Changing a minibinder against a bacterial XRE family transcriptional regulator

The starting design is a 79-residue minibinder that lays its first helix across a bacterial XRE family transcriptional regulator. All structures here are generated by a model, and the binding effects are predicted from them rather than measured.

Target: MPLGETISAARKKLGYSQKELAEKLMKDEGGAISAQYLNDIEHDRRQPSSESLLRRLAEVLEIPIEVLLYQVGQLPADVRGQNASPERIQAAYQAFRRNIEG

Starting design: SDNMTAEQIDDAGMDIIDQMELAGVEFSEEGADEEDDSLVNLLRRMKRAPKAYRNGGRNNPRIIRKMRRTLRKLRRLLA

This is the structural model for those sequences.
């Protein structure tokens, strides 16, 4: 499932309009993201600009961060920065799979 | 078309709300009048989570029919 669809579905389940959700999402440099930027993300025209924003989305929408990381094609930052063994890499993908598959 | 579930009705209604808010239409959930079919009031009725669900939950047929009518009126008005 595309990232935008996941975000849109979770947002609507919580009863937030895009404007309301955007007001809860602070940029690293301060200030809330715009409703237009969130609309672009939900239509897969843009991706969230940082992992920090992605984690805030996951937190507000009550989505496991691994779901959103998988959908953007990234491993968590703490795993990416390590000299990870094949076993640790496999465990990271298994964690993503468990969270997506239920 | 008329076989939409409550979830589908709410989803379609939120899509309309999102587009109106991006276009700069401002409204609040307060003051929603069940008898006023103006654009702003229809948006208020749609955005206000159906608090009337307290009598039967989100599967109450009367509430679903009411929300379906609201969505239809919005779509007609915005066509």
């Amino acid at each position: 499932m595309p990232l935008g669809e996941t975000i849109s579905a979770a947002r609507k389940k919580l009863g937030y309009s895009q404007k309301e959700l955007a007001e809860k999402l602070m940029k690293d440099e301060g200030g809330a993201i715009s409703a237009q930027y969130l609309n672009d993300i939900e239509h897969d025209r843009r991706q969230p600009s940082s992992e920090s924003l992605l984690r805030r989305l996951a937190e507000v929408l009550e989505i496991p961060i691994e779901v959103l990381l998988y959908q953007v094609g990234q491993l968590p930052a703490d795993v990416r920065g390590q000299n990870a063994s094949p076993e640790r890499i496999q465990a990271a993908y298994q964690a993503f799979r468990r969270n997506i598959e239920g | 078309s008329d076989n939409m579930t409550a979830e589908q009705i709410d989803d379609a209604g939120m899509d309309i709300i999102d587009q109106m808010e991006l276009a700069g239409v401002e409204f609040s959930e307060e003051g929603a009048d069940e008898e006023d079919d103006s654009l702003v009031n229809l948006l208020r009725r749609m955005k206000r989570a159906p608090k009337a669900y307290r009598n039967g939950g989100r599967n109450n047929p009367r509430i679903i029919r009411k929300m379906r009518r609201t969505l239809r009126k919005l779509r007609r008005l915005l066509a």

The site includes a short target loop, Gly15 to Ser17, and the helices on either side. Along the binder's first helix, Asp11 and Asp15 form salt bridges with target Lys12, Met14 covers the loop, and Asp18 pairs with target Arg11. Further along, binder Glu21 meets target Ser17 and Lys19, and binder Leu22 rests against target Ala35, Gln36 and Asn39. Target Glu20 has two binder neighbors, Lys47 from the second helix and Glu29 from a loop.

1. The first candidate is K47Y, in the binder's second helix, where Lys47 forms a salt bridge with target Glu20. Predicted binding is far weaker than for the starting design, which remains the running best. The model cannot place the variant reliably. Tyrosine has no positive charge to offer Glu20, so losing the ion pair is a likely cause.

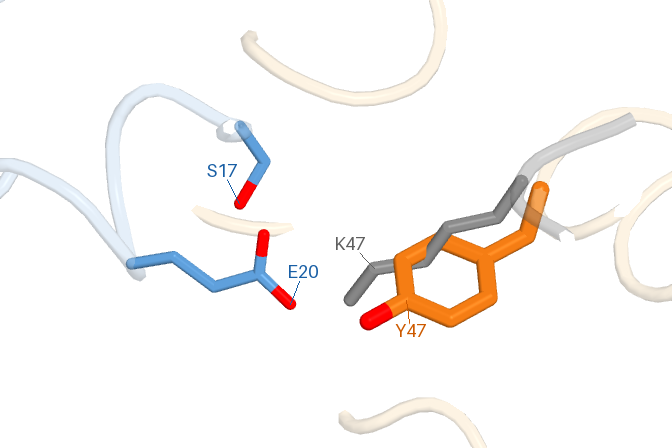
K47Y overlaid on the earlier pose near target Ser17 and Glu20, with the old side chain gray, the new one orange and target residues blue. In every panel, a dashed line is a polar contact in that particular model; the text goes by what most predictions agree on, which may be fewer bonds.

2. Next come A32V, in a binder loop, and P50Q, in the second helix. Neither original residue keeps a steady contact with the target. The calculation strongly favors the pair, and it becomes the running best. The new side chains make no lasting contact either, but binder Arg54 now hydrogen bonds to the backbone of target Lys12 and lies against Gly15. Removing a proline may let the second helix settle differently, though the effects of the two changes cannot be separated.

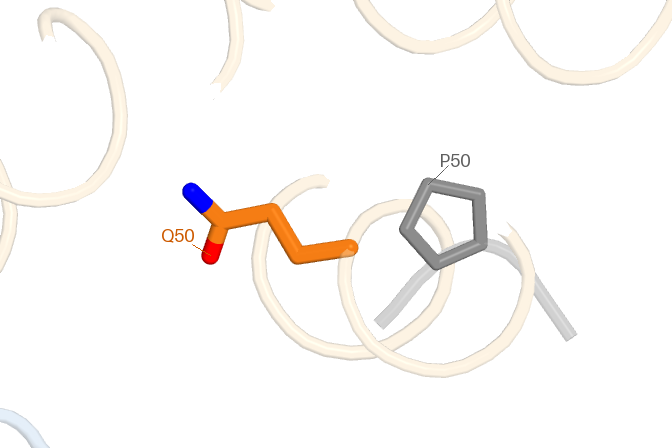
P50Q, with no target residue close enough to be drawn.

3. D15Y replaces a first-helix aspartate that pairs with target Lys12. It scores far below the running best and is dropped. No dependable pose emerges. The change removes a charge and adds a large ring, and this candidate alone cannot say which matters more.

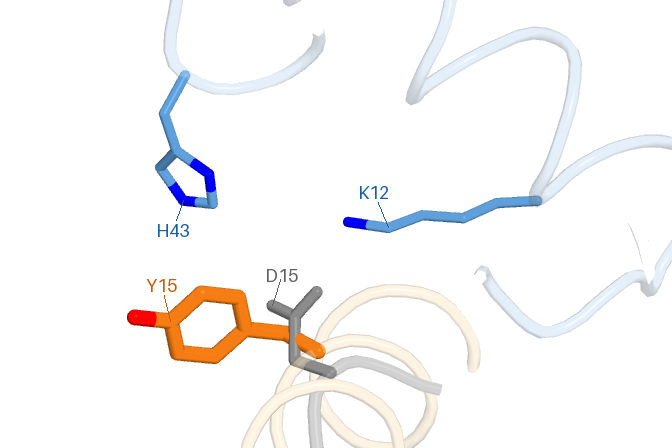
D15Y with target Lys12 and His43.

4. E21D shortens binder Glu21, which hydrogen bonds to target Ser17 and lies along Lys19. Predicted affinity is much lower, so glutamate stays. The binder's placement becomes uncertain even though its charge is unchanged. That points to reach: with one methylene fewer, the carboxylate may fall short of Ser17.

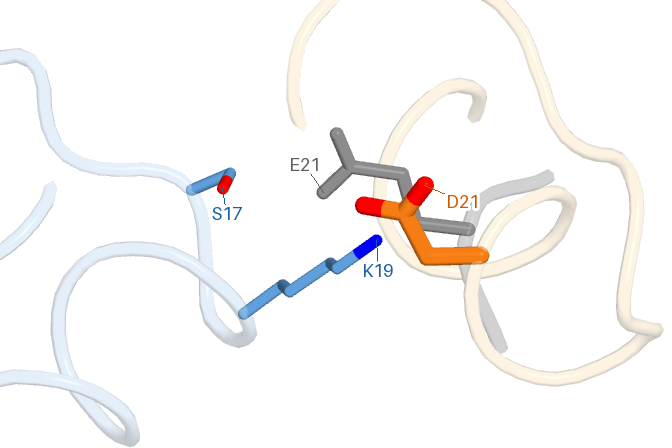
E21D with target Ser17 and Lys19.

5. E21G removes the same side chain altogether, the one that meets target Ser17 and Lys19. This is computed to be very unfavorable and is not kept. The model finds no convincing arrangement. Glycine can supply neither side-chain contact, and its flexibility may also loosen the first helix.

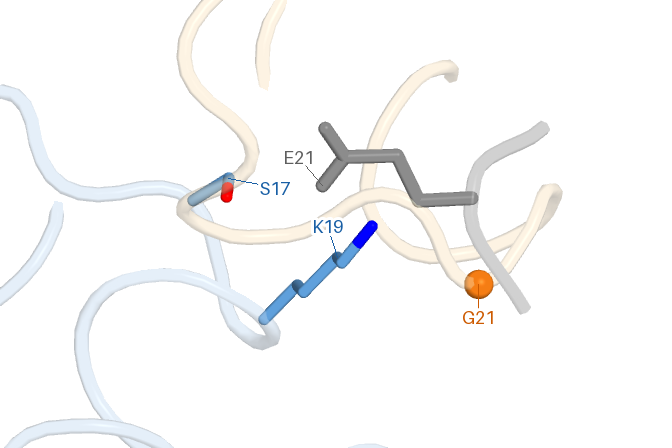
E21G overlaid on the earlier pose near target Ser17 and Lys19.

6. D15N turns the binder aspartate paired with target Lys12 into its neutral amide. Predicted binding is about the same, and the running best keeps Asp15. Asn15 hydrogen bonds to Lys12 in place of the salt bridge. The charge therefore seems dispensable here, which suggests that tyrosine's trouble was its size or shape.

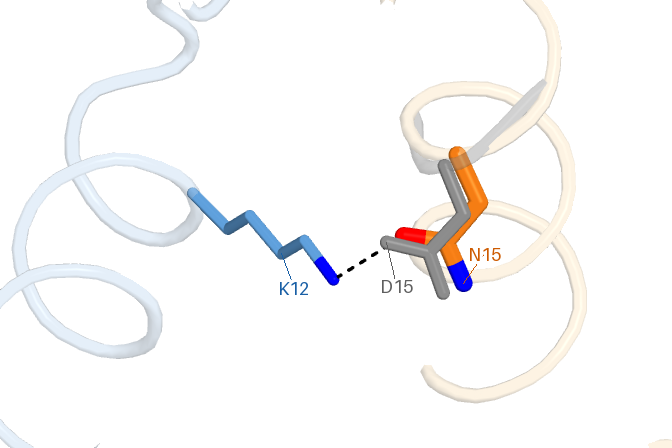
D15N with target Lys12.

7. D18S and E21L are made together in the first helix. Binder Asp18 forms a salt bridge with target Arg11, touches Gln18 and hydrogen bonds to its backbone, while Glu21 engages target Ser17 and Lys19. The pair is heavily disfavored by the calculation and is set aside. There is no trustworthy pose to inspect. Serine cannot form the ion pair and leucine's side chain cannot hydrogen bond, so either could be responsible.

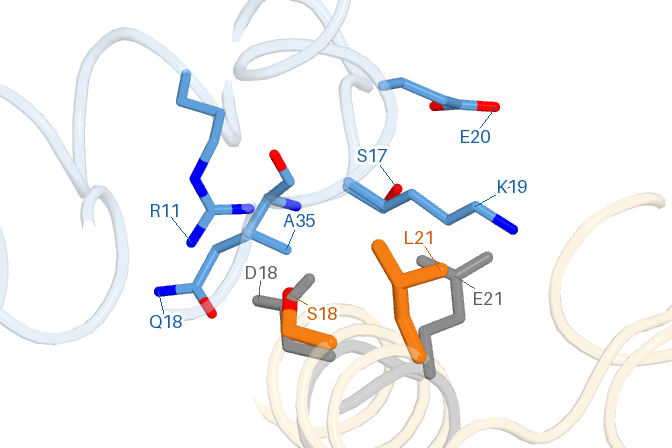
D18S and E21L overlaid on the earlier pose near target Arg11, Ser17, Gln18, Lys19 and Ala35.

8. D18Q with E21Y revisits the binder acids that face target Arg11 and Gln18, and Ser17 and Lys19, respectively. The candidate scores far below the running best, and both acids stay. Its position on the target is unresolved. Both replacements can hydrogen bond, but they are larger and neutral, probably a poorer match for this positively charged patch. The loss cannot be assigned to either alone.

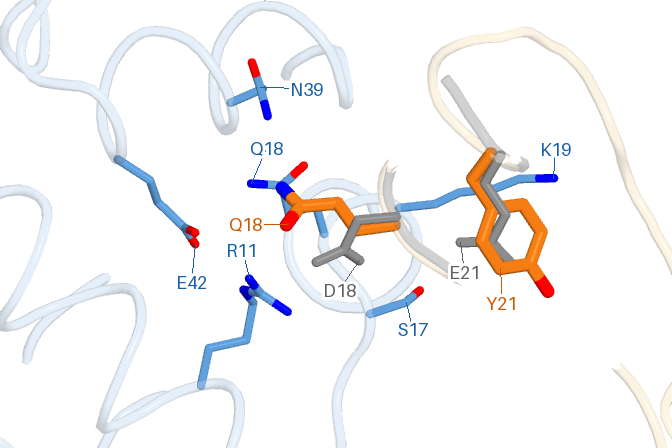
D18Q and E21Y overlaid on the earlier pose near target Arg11, Ser17, Gln18, Lys19 and Asn39.

9. L22P changes the first-helix leucine that rests against target Ala35, Gln36 and Asn39. Predicted affinity is far lower, and leucine is retained. The model gives no reliable complex. Proline lacks the backbone NH that a helix uses for hydrogen bonding, so distortion could matter as much as the lost packing.

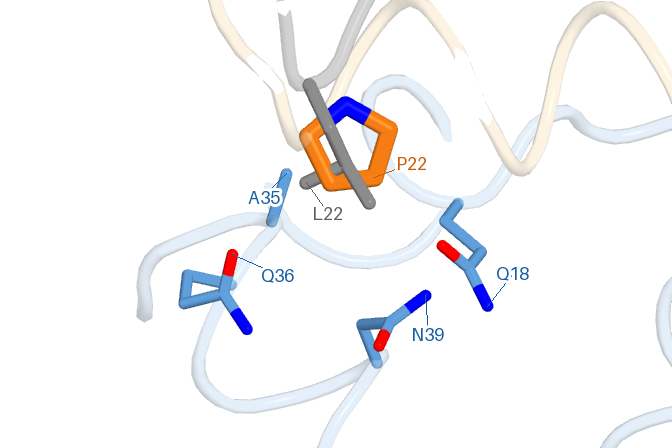
L22P with target Gln18, Ala35, Gln36 and Asn39.

10. M14Q swaps out the binder methionine that covers target Lys12, Gly15, Tyr16 and Ser17. The calculation strongly disfavors it, leaving the running best as it was. No well-defined pose results. Glutamine is similar in length but polar, and pressing its amide against the loop probably costs favorable contacts with water.

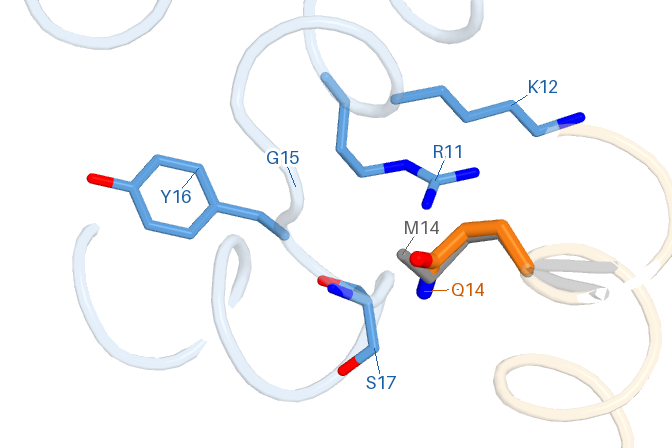
M14Q overlaid on the earlier pose near target Arg11, Lys12, Gly15, Tyr16 and Ser17.

11. E29L replaces a binder loop glutamate that sits near the similarly charged target Glu20. It scores level with the running best and is not carried forward. Leu29 has no persistent contact with the target. Any repulsion it relieves is presumably small, perhaps because a loop can move and nearby binder Lys47 offsets the charge.

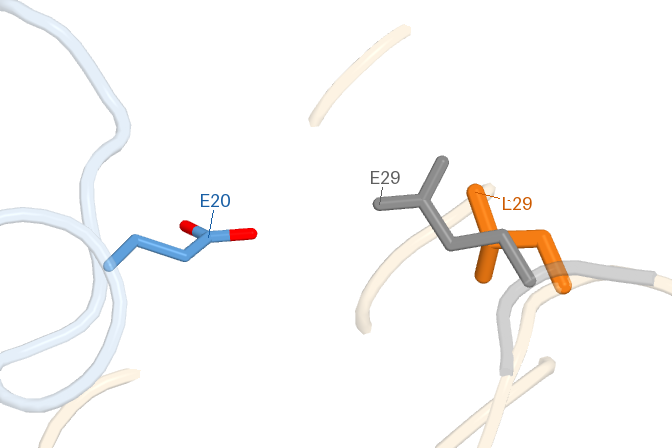
E29L with target Glu20.

12. M14E puts an acid in place of the binder methionine lying over target Lys12 and the Gly15 to Ser17 loop. Predicted binding is much weaker, so the change is discarded. The model again fails to settle on a placement. Despite the basic target residues nearby, the glutamine and glutamate results together suggest that this spot prefers a nonpolar surface.

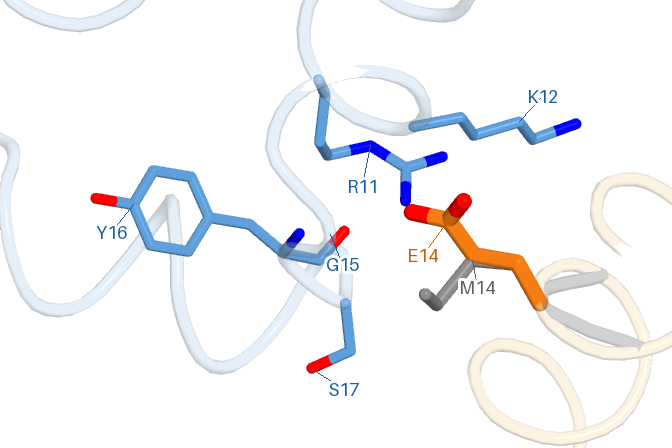
M14E overlaid on the earlier pose near target Arg11, Lys12, Gly15, Tyr16 and Ser17.

13. I17D and K47N change both binder helices. Ile17 only grazes target Ser17, while Lys47 pairs with target Glu20. The combination is computed to be highly unfavorable, and neither change is kept. The binding geometry is uncertain. Asparagine gives up the salt bridge, as tyrosine did, but an acid replacing isoleucine could also disturb the binder's own packing.

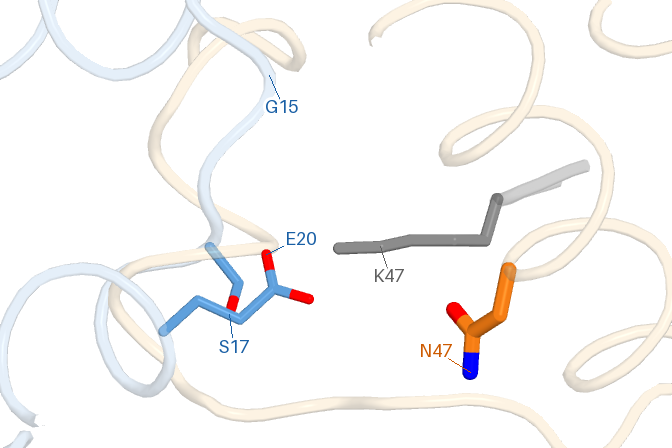
K47N overlaid on the earlier pose near target Gly15, Ser17 and Glu20.

14. E21K reverses the charge of the binder residue touching target Ser17 and Lys19. It falls far below the running best in the calculation and is dropped. No credible pose is found, and repulsion from Lys19 is a plausible reason. Taken with aspartate and glycine, this suggests that both glutamate's length and its acidic tip matter.

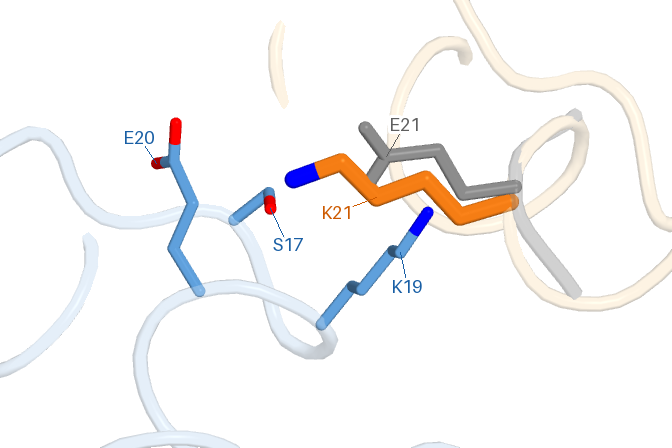
E21K overlaid on the earlier pose near target Ser17, Lys19 and Glu20.

15. M14F places an aromatic ring where binder Met14 covers target Lys12, Gly15, Tyr16 and Ser17. Predicted affinity is higher, and this becomes the running best. Phe14 touches the same residues, and binder Arg54 gains a hydrogen bond to the backbone of target Lys13. A flat, nonpolar ring probably fits well over the backbone that Gly15 leaves exposed, consistent with the poor showing of the polar replacements.

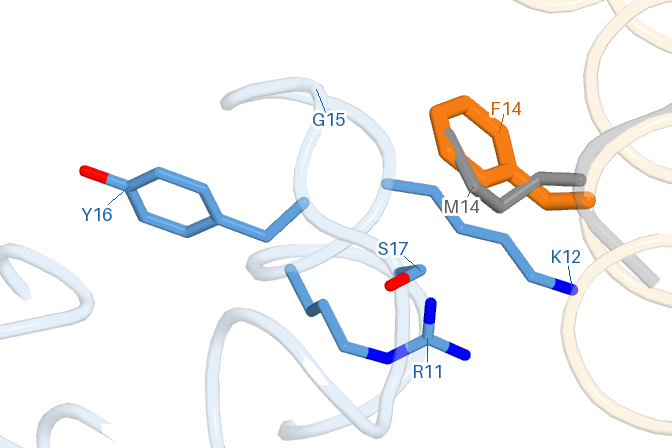
M14F with target Arg11, Lys12, Gly15, Tyr16 and Ser17.

16. D10Y replaces a first-helix aspartate that only brushes target Lys12. The calculation favors it, and it joins the running best. Tyr10 lies against Lys12 and hydrogen bonds to its backbone. Meanwhile, binder Asp11 loses its salt bridge with Lys12, and binder Arg54 loses its hydrogen bonds to the backbone of target Lys12 and Lys13. The tyrosine's packing and hydrogen bond apparently outweigh these losses.

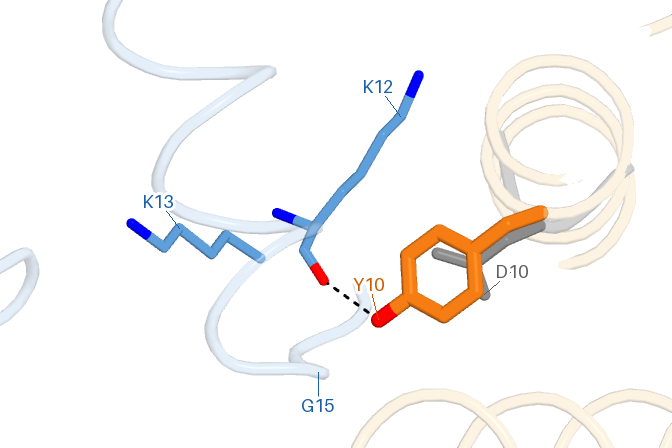
D10Y with target Lys12, Lys13 and Gly15.

The best design overall carries D10Y, M14F, A32V and P50Q. Its predicted binding is far stronger than that of the starting design, and its interface is modeled with confidence.

Final design: SDNMTAEQIYDAGFDIIDQMELAGVEFSEEGVDEEDDSLVNLLRRMKRAQKAYRNGGRNNPRIIRKMRRTLRKLRRLLA

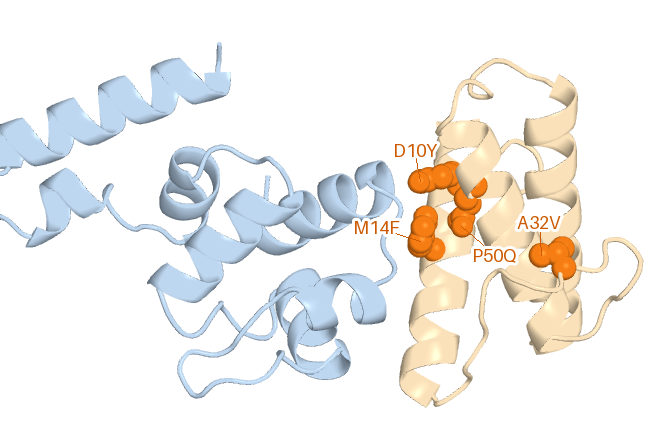
The final complex, with the target pale blue, the binder pale orange and the side chains that differ from the start as orange spheres.

Against this target, the predictions favor a helix that combines aromatic packing with well-placed polar groups. On the binder, that means phenylalanine at 14 over the target's Gly15 loop, tyrosine at 10 against target Lys12, and a small polar residue at 15, either aspartate or asparagine. They favor keeping glutamate at 21 for target Ser17 and Lys19, and lysine at 47 for target Glu20. Binder Asp18, facing target Arg11, and Leu22, by target Gln36, also look worth keeping, although the first was changed only in pairs and the second only to proline. Valine at 32 and glutamine at 50 are favored together, apparently indirectly, while removing the charge at 29 makes little difference.

The predictions argue against polar side chains at binder position 14, a bulky ring at 15, a shorter or positively charged residue at 21, proline at 22, and giving up the positive charge at 47.